# Substitutions in a minibinder against a Cas5 family protein

The target was a CRISPR-associated protein of the Cas5 family from Bacillales.

Target sequence: MFGIRVELVAETACFRDPGGQLYHVTLPLPPVSTIVGLAGAALGLSFEQTWTWFRQAQARVGVKGASIGKGKDLWNYTKWTVDLEKKPRNDILNREFLCFAPRSLEQRELAGTIQLYYACEDESYAGRLYEAFLSPVYALTLGASDDLAKCISVKWFDHLPVKETTELSNVMIKGDWSHAFTFDWEAIQRMPLRISLNAPKVARLPIDFVFDAKGVRKGARYESFTFLTHLQRLKQSVEAYCFGEEFVPLAHIH

Starting binder sequence: MERYFILRYGNISVRVPRDNPDLAFETLDFFLEQARDDPEERRRILREKRFLRRFYRRHGLEFDYR

Here is the predicted structure of the unmutated complex.
Amino acid sequence: MFGIRVELVAETACFRDPGGQLYHVTLPLPPVSTIVGLAGAALGLSFEQTWTWFRQAQARVGVKGASIGKGKDLWNYTKWTVDLEKKPRNDILNREFLCFAPRSLEQRELAGTIQLYYACEDESYAGRLYEAFLSPVYALTLGASDDLAKCISVKWFDHLPVKETTELSNVMIKGDWSHAFTFDWEAIQRMPLRISLNAPKVARLPIDFVFDAKGVRKGARYESFTFLTHLQRLKQSVEAYCFGEEFVPLAHIH
Amino acid sequence: MERYFILRYGNISVRVPRDNPDLAFETLDFFLEQARDDPEERRRILREKRFLRRFYRRHGLEFDYR
Repeated sequence: MFGIRVELVAETACFRDPGGQLYHVTLPLPPVSTIVGLAGAALGLSFEQTWTWFRQAQARVGVKGASIGKGKDLWNYTKWTVDLEKKPRNDILNREFLCFAPRSLEQRELAGTIQLYYACEDESYAGRLYEAFLSPVYALTLGASDDLAKCISVKWFDHLPVKETTELSNVMIKGDWSHAFTFDWEAIQRMPLRISLNAPKVARLPIDFVFDAKGVRKGARYESFTFLTHLQRLKQSVEAYCFGEEFVPLAHIH
Repeated sequence: MERYFILRYGNISVRVPRDNPDLAFETLDFFLEQARDDPEERRRILREKRFLRRFYRRHGLEFDYR
């Protein structure tokens, strides 16, 4: 199986959790749909075209990374009505976002990271995707159009070994693993004075899409995904693909 | 969400899912190690451990603990 590792640099991101319909919350990493959509932007394809292309390739996708924090926006925006009297209404939206850039240049080595991982058996599909990330057709964004990302590295792998492992950090994993994780107690001993430890984020996320004849999304199949941090470890092994020394769980595109 | 134990020692606060008893006991064992020189705190932690053992036996959840 051929593999591609894409390293992104960004200042902010927002990965909307579809289960959070009452409040605009962000996932800690890009879900499968965003990972595929970023490839589509690089290839110059619509989301429907990209999903179909990935399905034909029987592609697998994954992500590794960590933000340095979260923020909240209060969005004040004006709605225009079809009424020609032009009586705009202001709405306020509370939007959660991820921070990747440190506040000062002295702390630049503490910046957050995002790496995208793509894999398939067909060298032609993998090769085209590799070239697309070297020279993307469209700007890469991590949520809103102002959440720009720059591709700073694209790495090719001729072969991805497969391994069952618990050596996972800062990844997205298919399934609900909230019942079978532990904390990195050694790291926690060294942490600052005030610590609050939480279970990994679990979300119901779309992983299979249905499109109409015009390429408009009609529906999706949802599955549980677990977002593991560096402080959390699985107690059970999962299948991971070896991108050099990195172990990355991948989700199969159907 | 509303299905957590919150376990505390000093400046550490851990939200443990109720359906993960192994994590609850790992957390309390970690607290016991941190409190090795504090007999009063060790007694408090041991009481909490005993309470959780009774809770999990009553609800039939399996776990591995020392």

Every structure and binding effect described here was predicted by computation, not measured.

## Mutant 1: I12->E, N20->H, E26->M

On the binder's second strand, I12 grazed target I195 and L197. Loop residue N20 hydrogen-bonded to the target backbone at S178 and F181. In the first helix, E26 hydrogen-bonded to target T182 and formed a salt bridge with K235.

The predicted effect was a probable impairment, and the starting design remained the running best. No reliable bound structure emerged. Placing a charge beside hydrophobic residues or losing the salt bridge could have contributed.

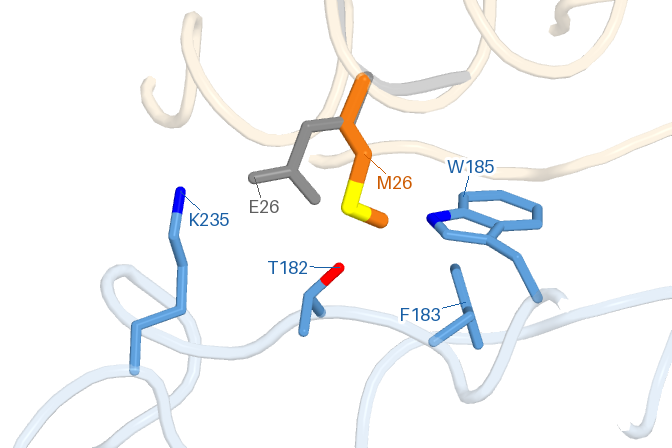
E26->M overlaid on the earlier pose near target T182 and K235, with the old side chain gray, the new one orange and target residues blue. Throughout, dashed lines are the polar contacts of just the one model drawn; only those that persist from model to model count as bonds in the text.

## Mutant 2: R15->Y, L23->E, E26->Q

Binder strand residue R15 paired its backbone with target L197 and touched N198. In the first helix, L23 rested on target F181, T182 and F183, while E26 held its salt bridge.

These changes seemed to hurt predicted binding. The binder could not be placed with confidence, perhaps because glutamate is costly to bury against aromatic rings.

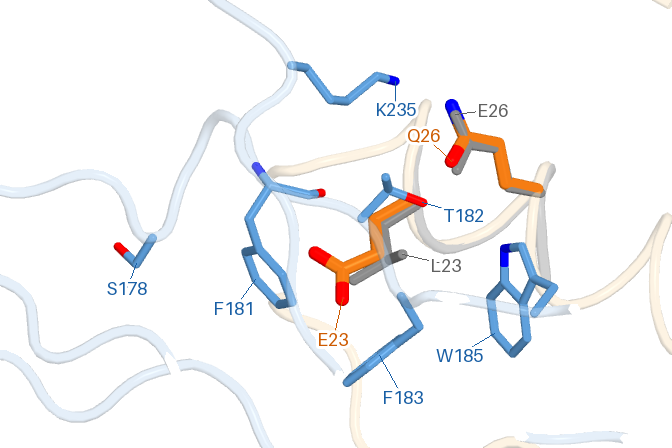
L23->E and E26->Q overlaid on the earlier pose near target F181, F183 and K235.

## Mutant 3: V14->I, R15->I, L23->V

Binder strand residue V14 lay against target F183 and L197. Beside it, R15 touched target N198, and L23 covered the target's F181 and F183.

Relative to the running best, this mutant was predicted to bind worse. Its pose was uncertain. Binder positions 14 and 23 stayed hydrophobic, so shape may have mattered, as may valine's poor fit in helices.

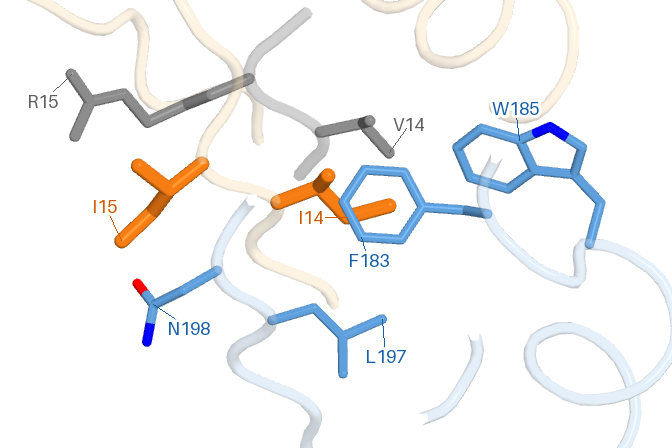
R15->I and V14->I near target F183, L197 and N198.

## Mutant 4: S13->R, R15->E, L23->F

Binder S13 made backbone hydrogen bonds with target I195 and L197, and R15 continued that strand pairing. L23 sat on the target's aromatic patch.

This variant performed on par with the running best in the predictions and was not kept. The strand pairing survived, and E15 added a hydrogen bond to the backbone of target A199. F23 contacted target F181, F183 and W185, while binder Y4 reached target A199. Losses may have offset these gains: V14 left target F183, and N20 lost its bond to target F181.

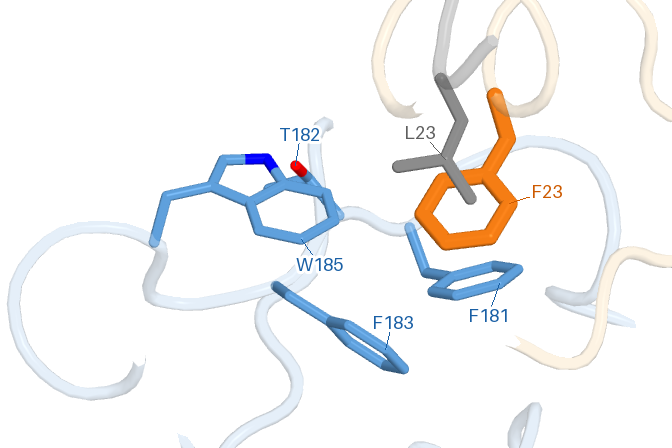
L23->F among target F181, F183 and W185.

## Mutant 5: N11->W, N20->F, T27->F

Binder loop residue N11 hydrogen-bonded to the target backbone at L193 and I195 and touched R194. N20 also bonded to target backbone, and helix residue T27 leaned on target W185.

The variant was predicted to engage the target less strongly than the running best did. It gave no dependable pose. Crowding by the large rings or loss of the asparagine side-chain bonds could explain this.

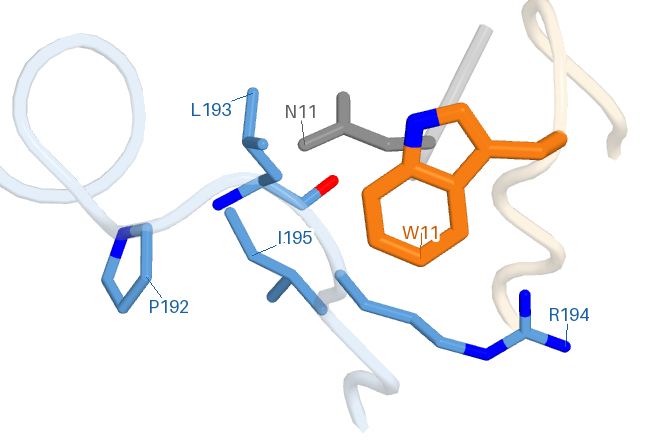
N11->W overlaid on the earlier pose near target L193, R194 and I195.

## Mutant 6: S13->A, L23->E, F63->W

Binder S13 paired with the target strand and L23 covered the aromatic patch, while loop residue F63 had no lasting target contact.

Together, the substitutions weakened predicted affinity. The bound arrangement was unresolved. As in mutant 2, glutamate facing a hydrophobic surface was a plausible cause, though it was never tested alone.

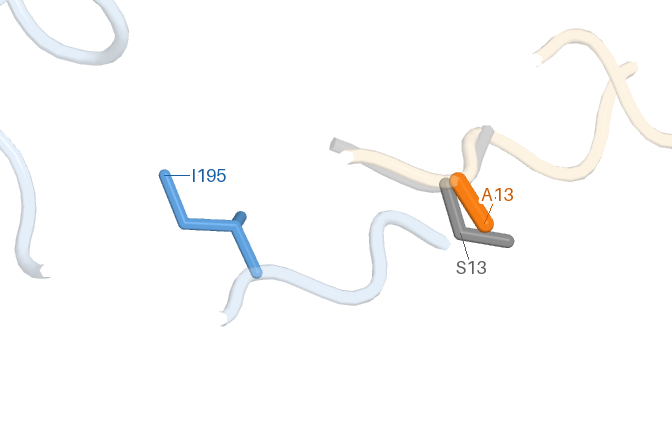
S13->A overlaid on the earlier pose beside target I195.

## Mutant 7: G10->R, N11->R, E33->R

Binder G10, in a loop, and E33, in the first helix, lacked stable target contacts. N11 lay along target L193, R194 and I195.

The computed result was a probable improvement, and this mutant became the running best. R11 kept the pairing with target I195 and hydrogen-bonded to the backbone of Q189 and M191, while R10 and R33 stayed unengaged. Elsewhere, D19 met target H179 and E26 met target W185, although binder P17, N20 and L23 lost some contact. Arginine's long reach toward backbone carbonyls may have helped, but no substitution was isolated.

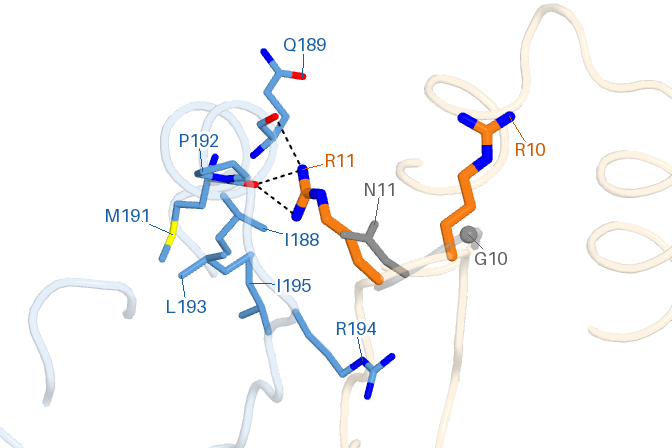
N11->R and G10->R near target Q189, M191 and I195.

## Mutant 8: P17->V, N20->S, L23->R

Binder strand residue P17 touched target A199, N20 bonded to the backbone of target S178, and L23 contacted target F181 and F183.

These changes seemed to hurt predicted binding badly. No trustworthy pose was found. A charge on the aromatic patch was again suspect, and removing proline may have loosened the adjoining loop.

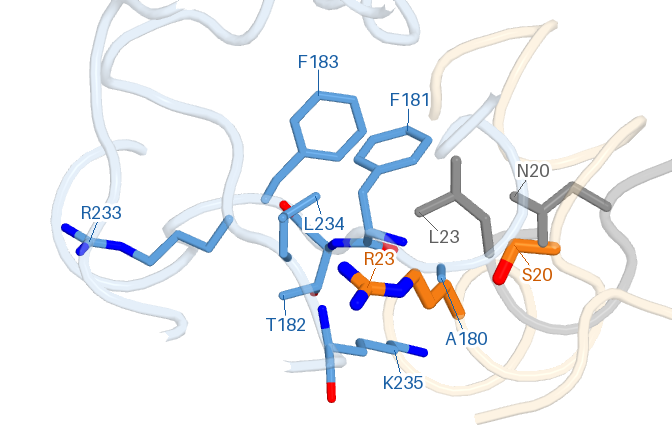
L23->R and N20->S overlaid on the earlier pose near target F181, F183 and K235.

## Mutant 9: N20->Y

In the running best, loop residue N20 held the target only through the backbone of S178.

Relative to that design, N20->Y was predicted to bind far better, and it was carried forward. Y20 lay against target H179 and F181 and hydrogen-bonded to their backbones, while binder D19 gained a hydrogen bond to target H179. This lone substitution earned the credit, probably because tyrosine offers both a broad ring and a hydroxyl. Histidine and phenylalanine had appeared here in poorer mutants, but alongside other changes.

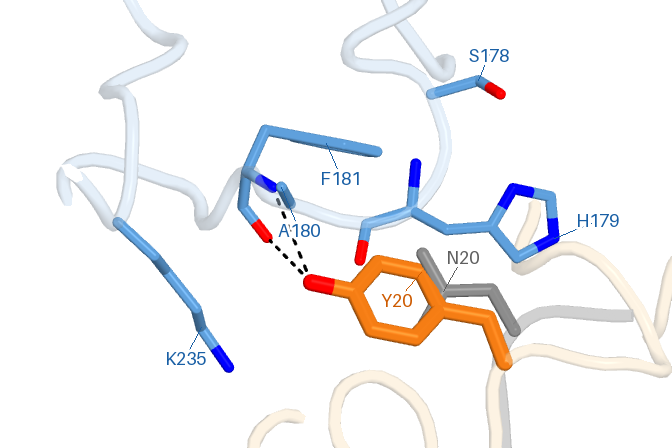
N20->Y beside target S178, H179 and F181.

## Mutant 10: R11->I, I12->K, Y20->T

Binder R11 bonded to the target backbone at I188, Q189, M191 and I195. I12 brushed target I188, I195 and L197, and Y20 held target H179 and F181.

In the predictions, this variant performed far worse than the running best. Its placement was unreliable. It probably sacrificed the arginine's hydrogen bonds and the tyrosine's packing while putting lysine in hydrophobic surroundings.

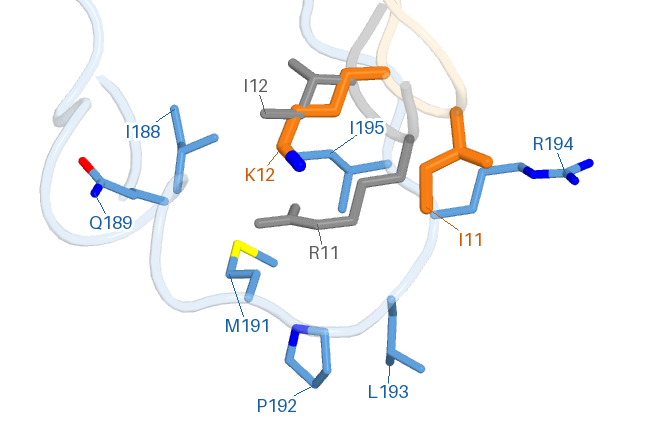
R11->I and I12->K near target I188, Q189, M191 and I195.

## Mutant 11: F31->M

F31, in the binder's first helix, made no persistent target contact.

The variant was predicted to engage the target about as strongly as the running best did, and was set aside. M31 also stayed off the target. Binder R11 lost contact with target P192, apparently at little cost.

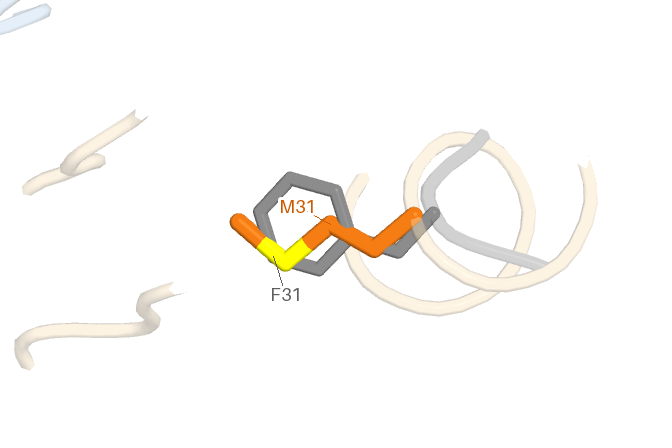
F31->M, with no target residue close enough to draw.

## Mutant 12: D64->T

D64 lay outside the interface, in a loop near the binder's C-terminus.

The substitution left predicted affinity essentially as it was and was not retained. T64 found no target partner either, suggesting that this charge mattered little.

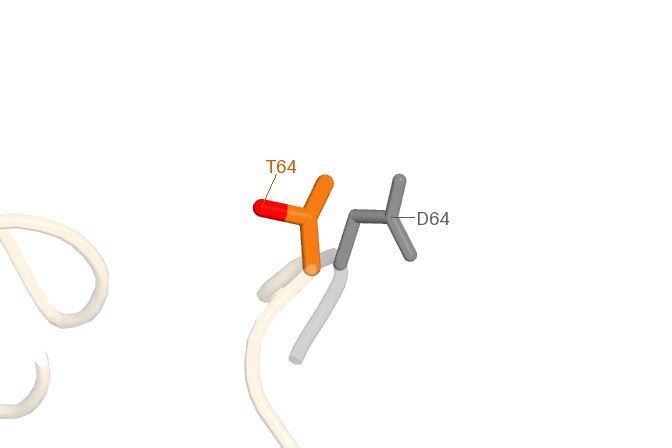
D64->T, with no target residue nearby.

## Mutant 13: D19->N

Binder loop residue D19 touched and hydrogen-bonded to target H179.

The prediction was a probable wash, so D19 stayed. N19 kept the same interactions, though binder R11 slipped off target P192. Hydrogen bonding at position 19 apparently did not require a negative charge.

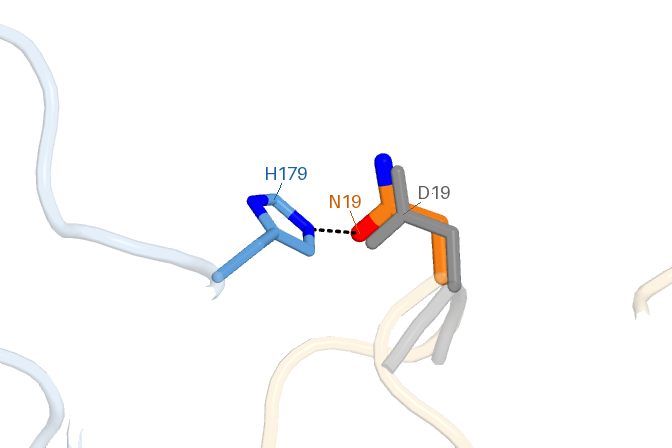
D19->N beside target H179.

## Mutant 14: D37->G

D37 occupied a binder loop without consistently touching the target.

The change seemed to do little to predicted binding and was dropped. G37 also made no lasting contact, and any added flexibility appeared harmless.

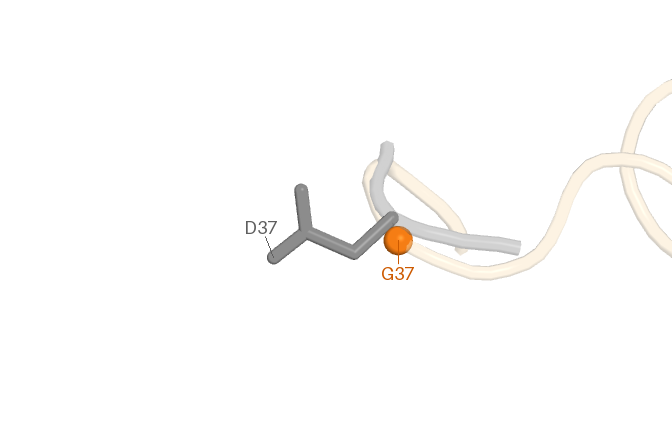
D37->G, with no target residue within drawing range.

## Mutant 15: F30->L

F30, in the binder's first helix, nestled against target W185, I188 and Q189.

Relative to the running best, F30->L was predicted to bind far worse. L30 reached only target W185, and binder Q34 lost its hydrogen bond to target Q189. New contacts from I12 to target I195 and from V14 to target W185 did not compensate. Leucine was probably too small to span the target helix as the ring had.

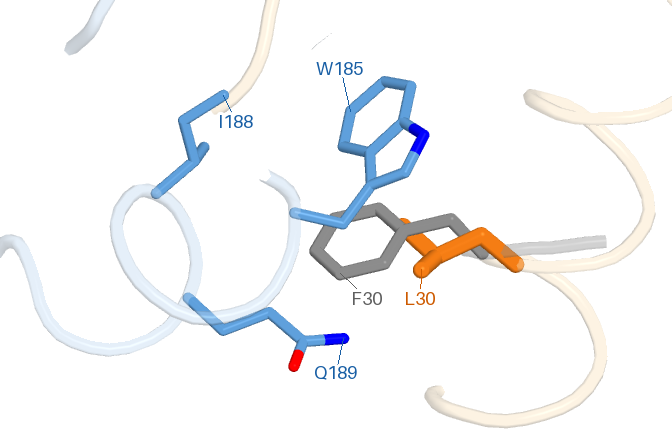
F30->L against target W185, I188 and Q189.

## Mutant 16: S13->I, D19->A, T27->I

Binder S13 paired with the target strand, D19 bonded to target H179, and T27 touched target W185.

The variant was predicted to perform far worse than the running best. Without a credible pose, the cause remained unclear. Alanine could not keep the side-chain hydrogen bond, and either isoleucine might have crowded the interface.

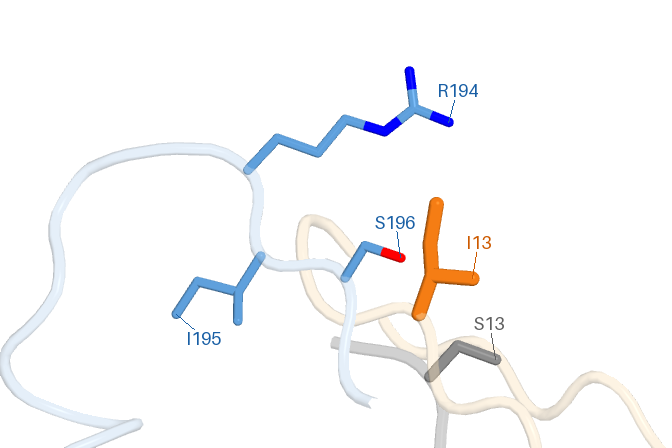
S13->I near target R194, I195 and S196.

## Mutant 17: I45->L, F55->W, Y65->V

I45 and F55 belonged to the binder's second helix, and Y65 to its terminal loop. None steadily touched the target.

The variant was predicted to engage the target more strongly than the running best did, and replaced it. The new residues also stayed off the target, while binder I12 settled against target I188. An indirect shift in the binder's packing was possible, but the contacts did not clearly explain the gain.

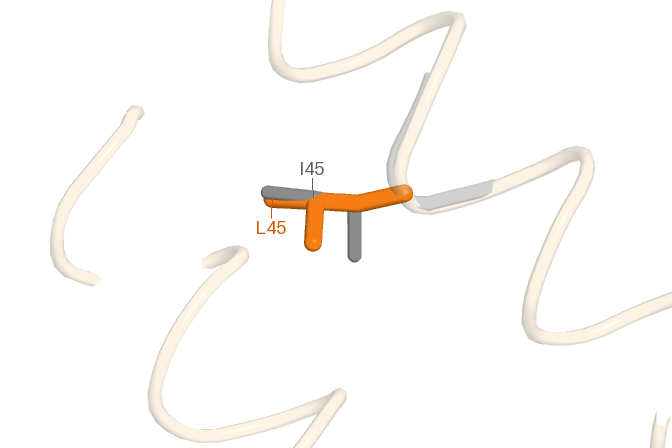
I45->L, with no target residue near enough to show.

## Mutant 18: V14->N, D22->M, L23->S

Binder V14 contacted target F183 and L197. In the first helix, D22 skimmed target K235 and L23 lay on target F181 and F183.

The substitutions greatly weakened predicted affinity. No convincing complex emerged, plausibly because the polar residues at binder positions 14 and 23 matched the hydrophobic surface poorly.

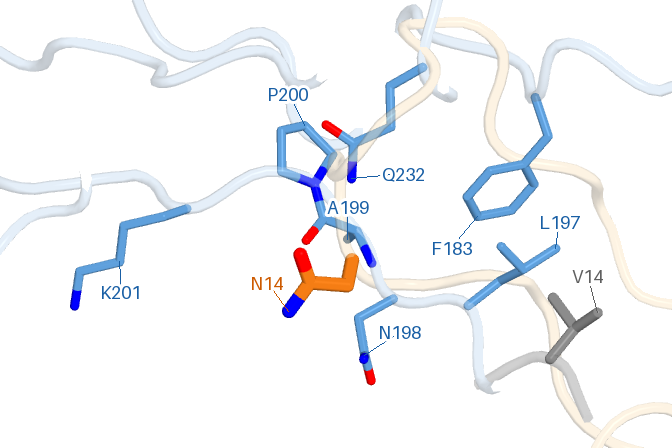
V14->N overlaid on the earlier pose near target F183 and L197.

## The final design

Mutant 17 was the overall best and was predicted to bind far better than the start. It carried G10->R, N11->R, N20->Y, E33->R, I45->L, F55->W and Y65->V.

Final binder sequence: MERYFILRYRRISVRVPRDYPDLAFETLDFFLRQARDDPEERRRLLREKRFLRRWYRRHGLEFDVR

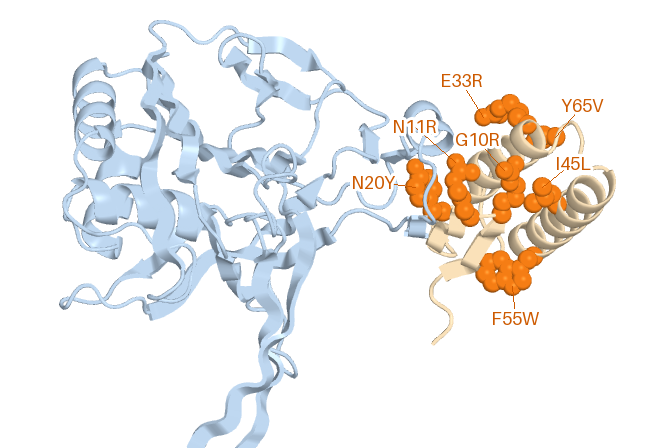
The final complex, with the target pale blue, the binder pale orange and side chains that differ from the start as orange spheres.

## What this target wants from a binder

The predictions favored a binder strand, through positions 11 to 15, whose backbone paired with target I195 and L197. Beside it, hydrophobic V14 and L23 covered target F181, F183 and L197, with phenylalanine tolerated at 23 in one combination.

The clearest preferences were aromatic: tyrosine at binder position 20 against target H179 and F181, and phenylalanine at 30 against target W185 and Q189. Polar residues completed the modelled interface. R11 reached target backbone, aspartate or asparagine at 19 met target H179, E26 engaged target T182, W185 and K235, and Q34 bonded to target Q189.

The predictions argued most directly against shrinking F30 to leucine. They also disfavored mutants with a charge at binder position 12, polar or charged residues at 14 or 23, or replacements for E26 or T27, although those lessons came only from combined substitutions.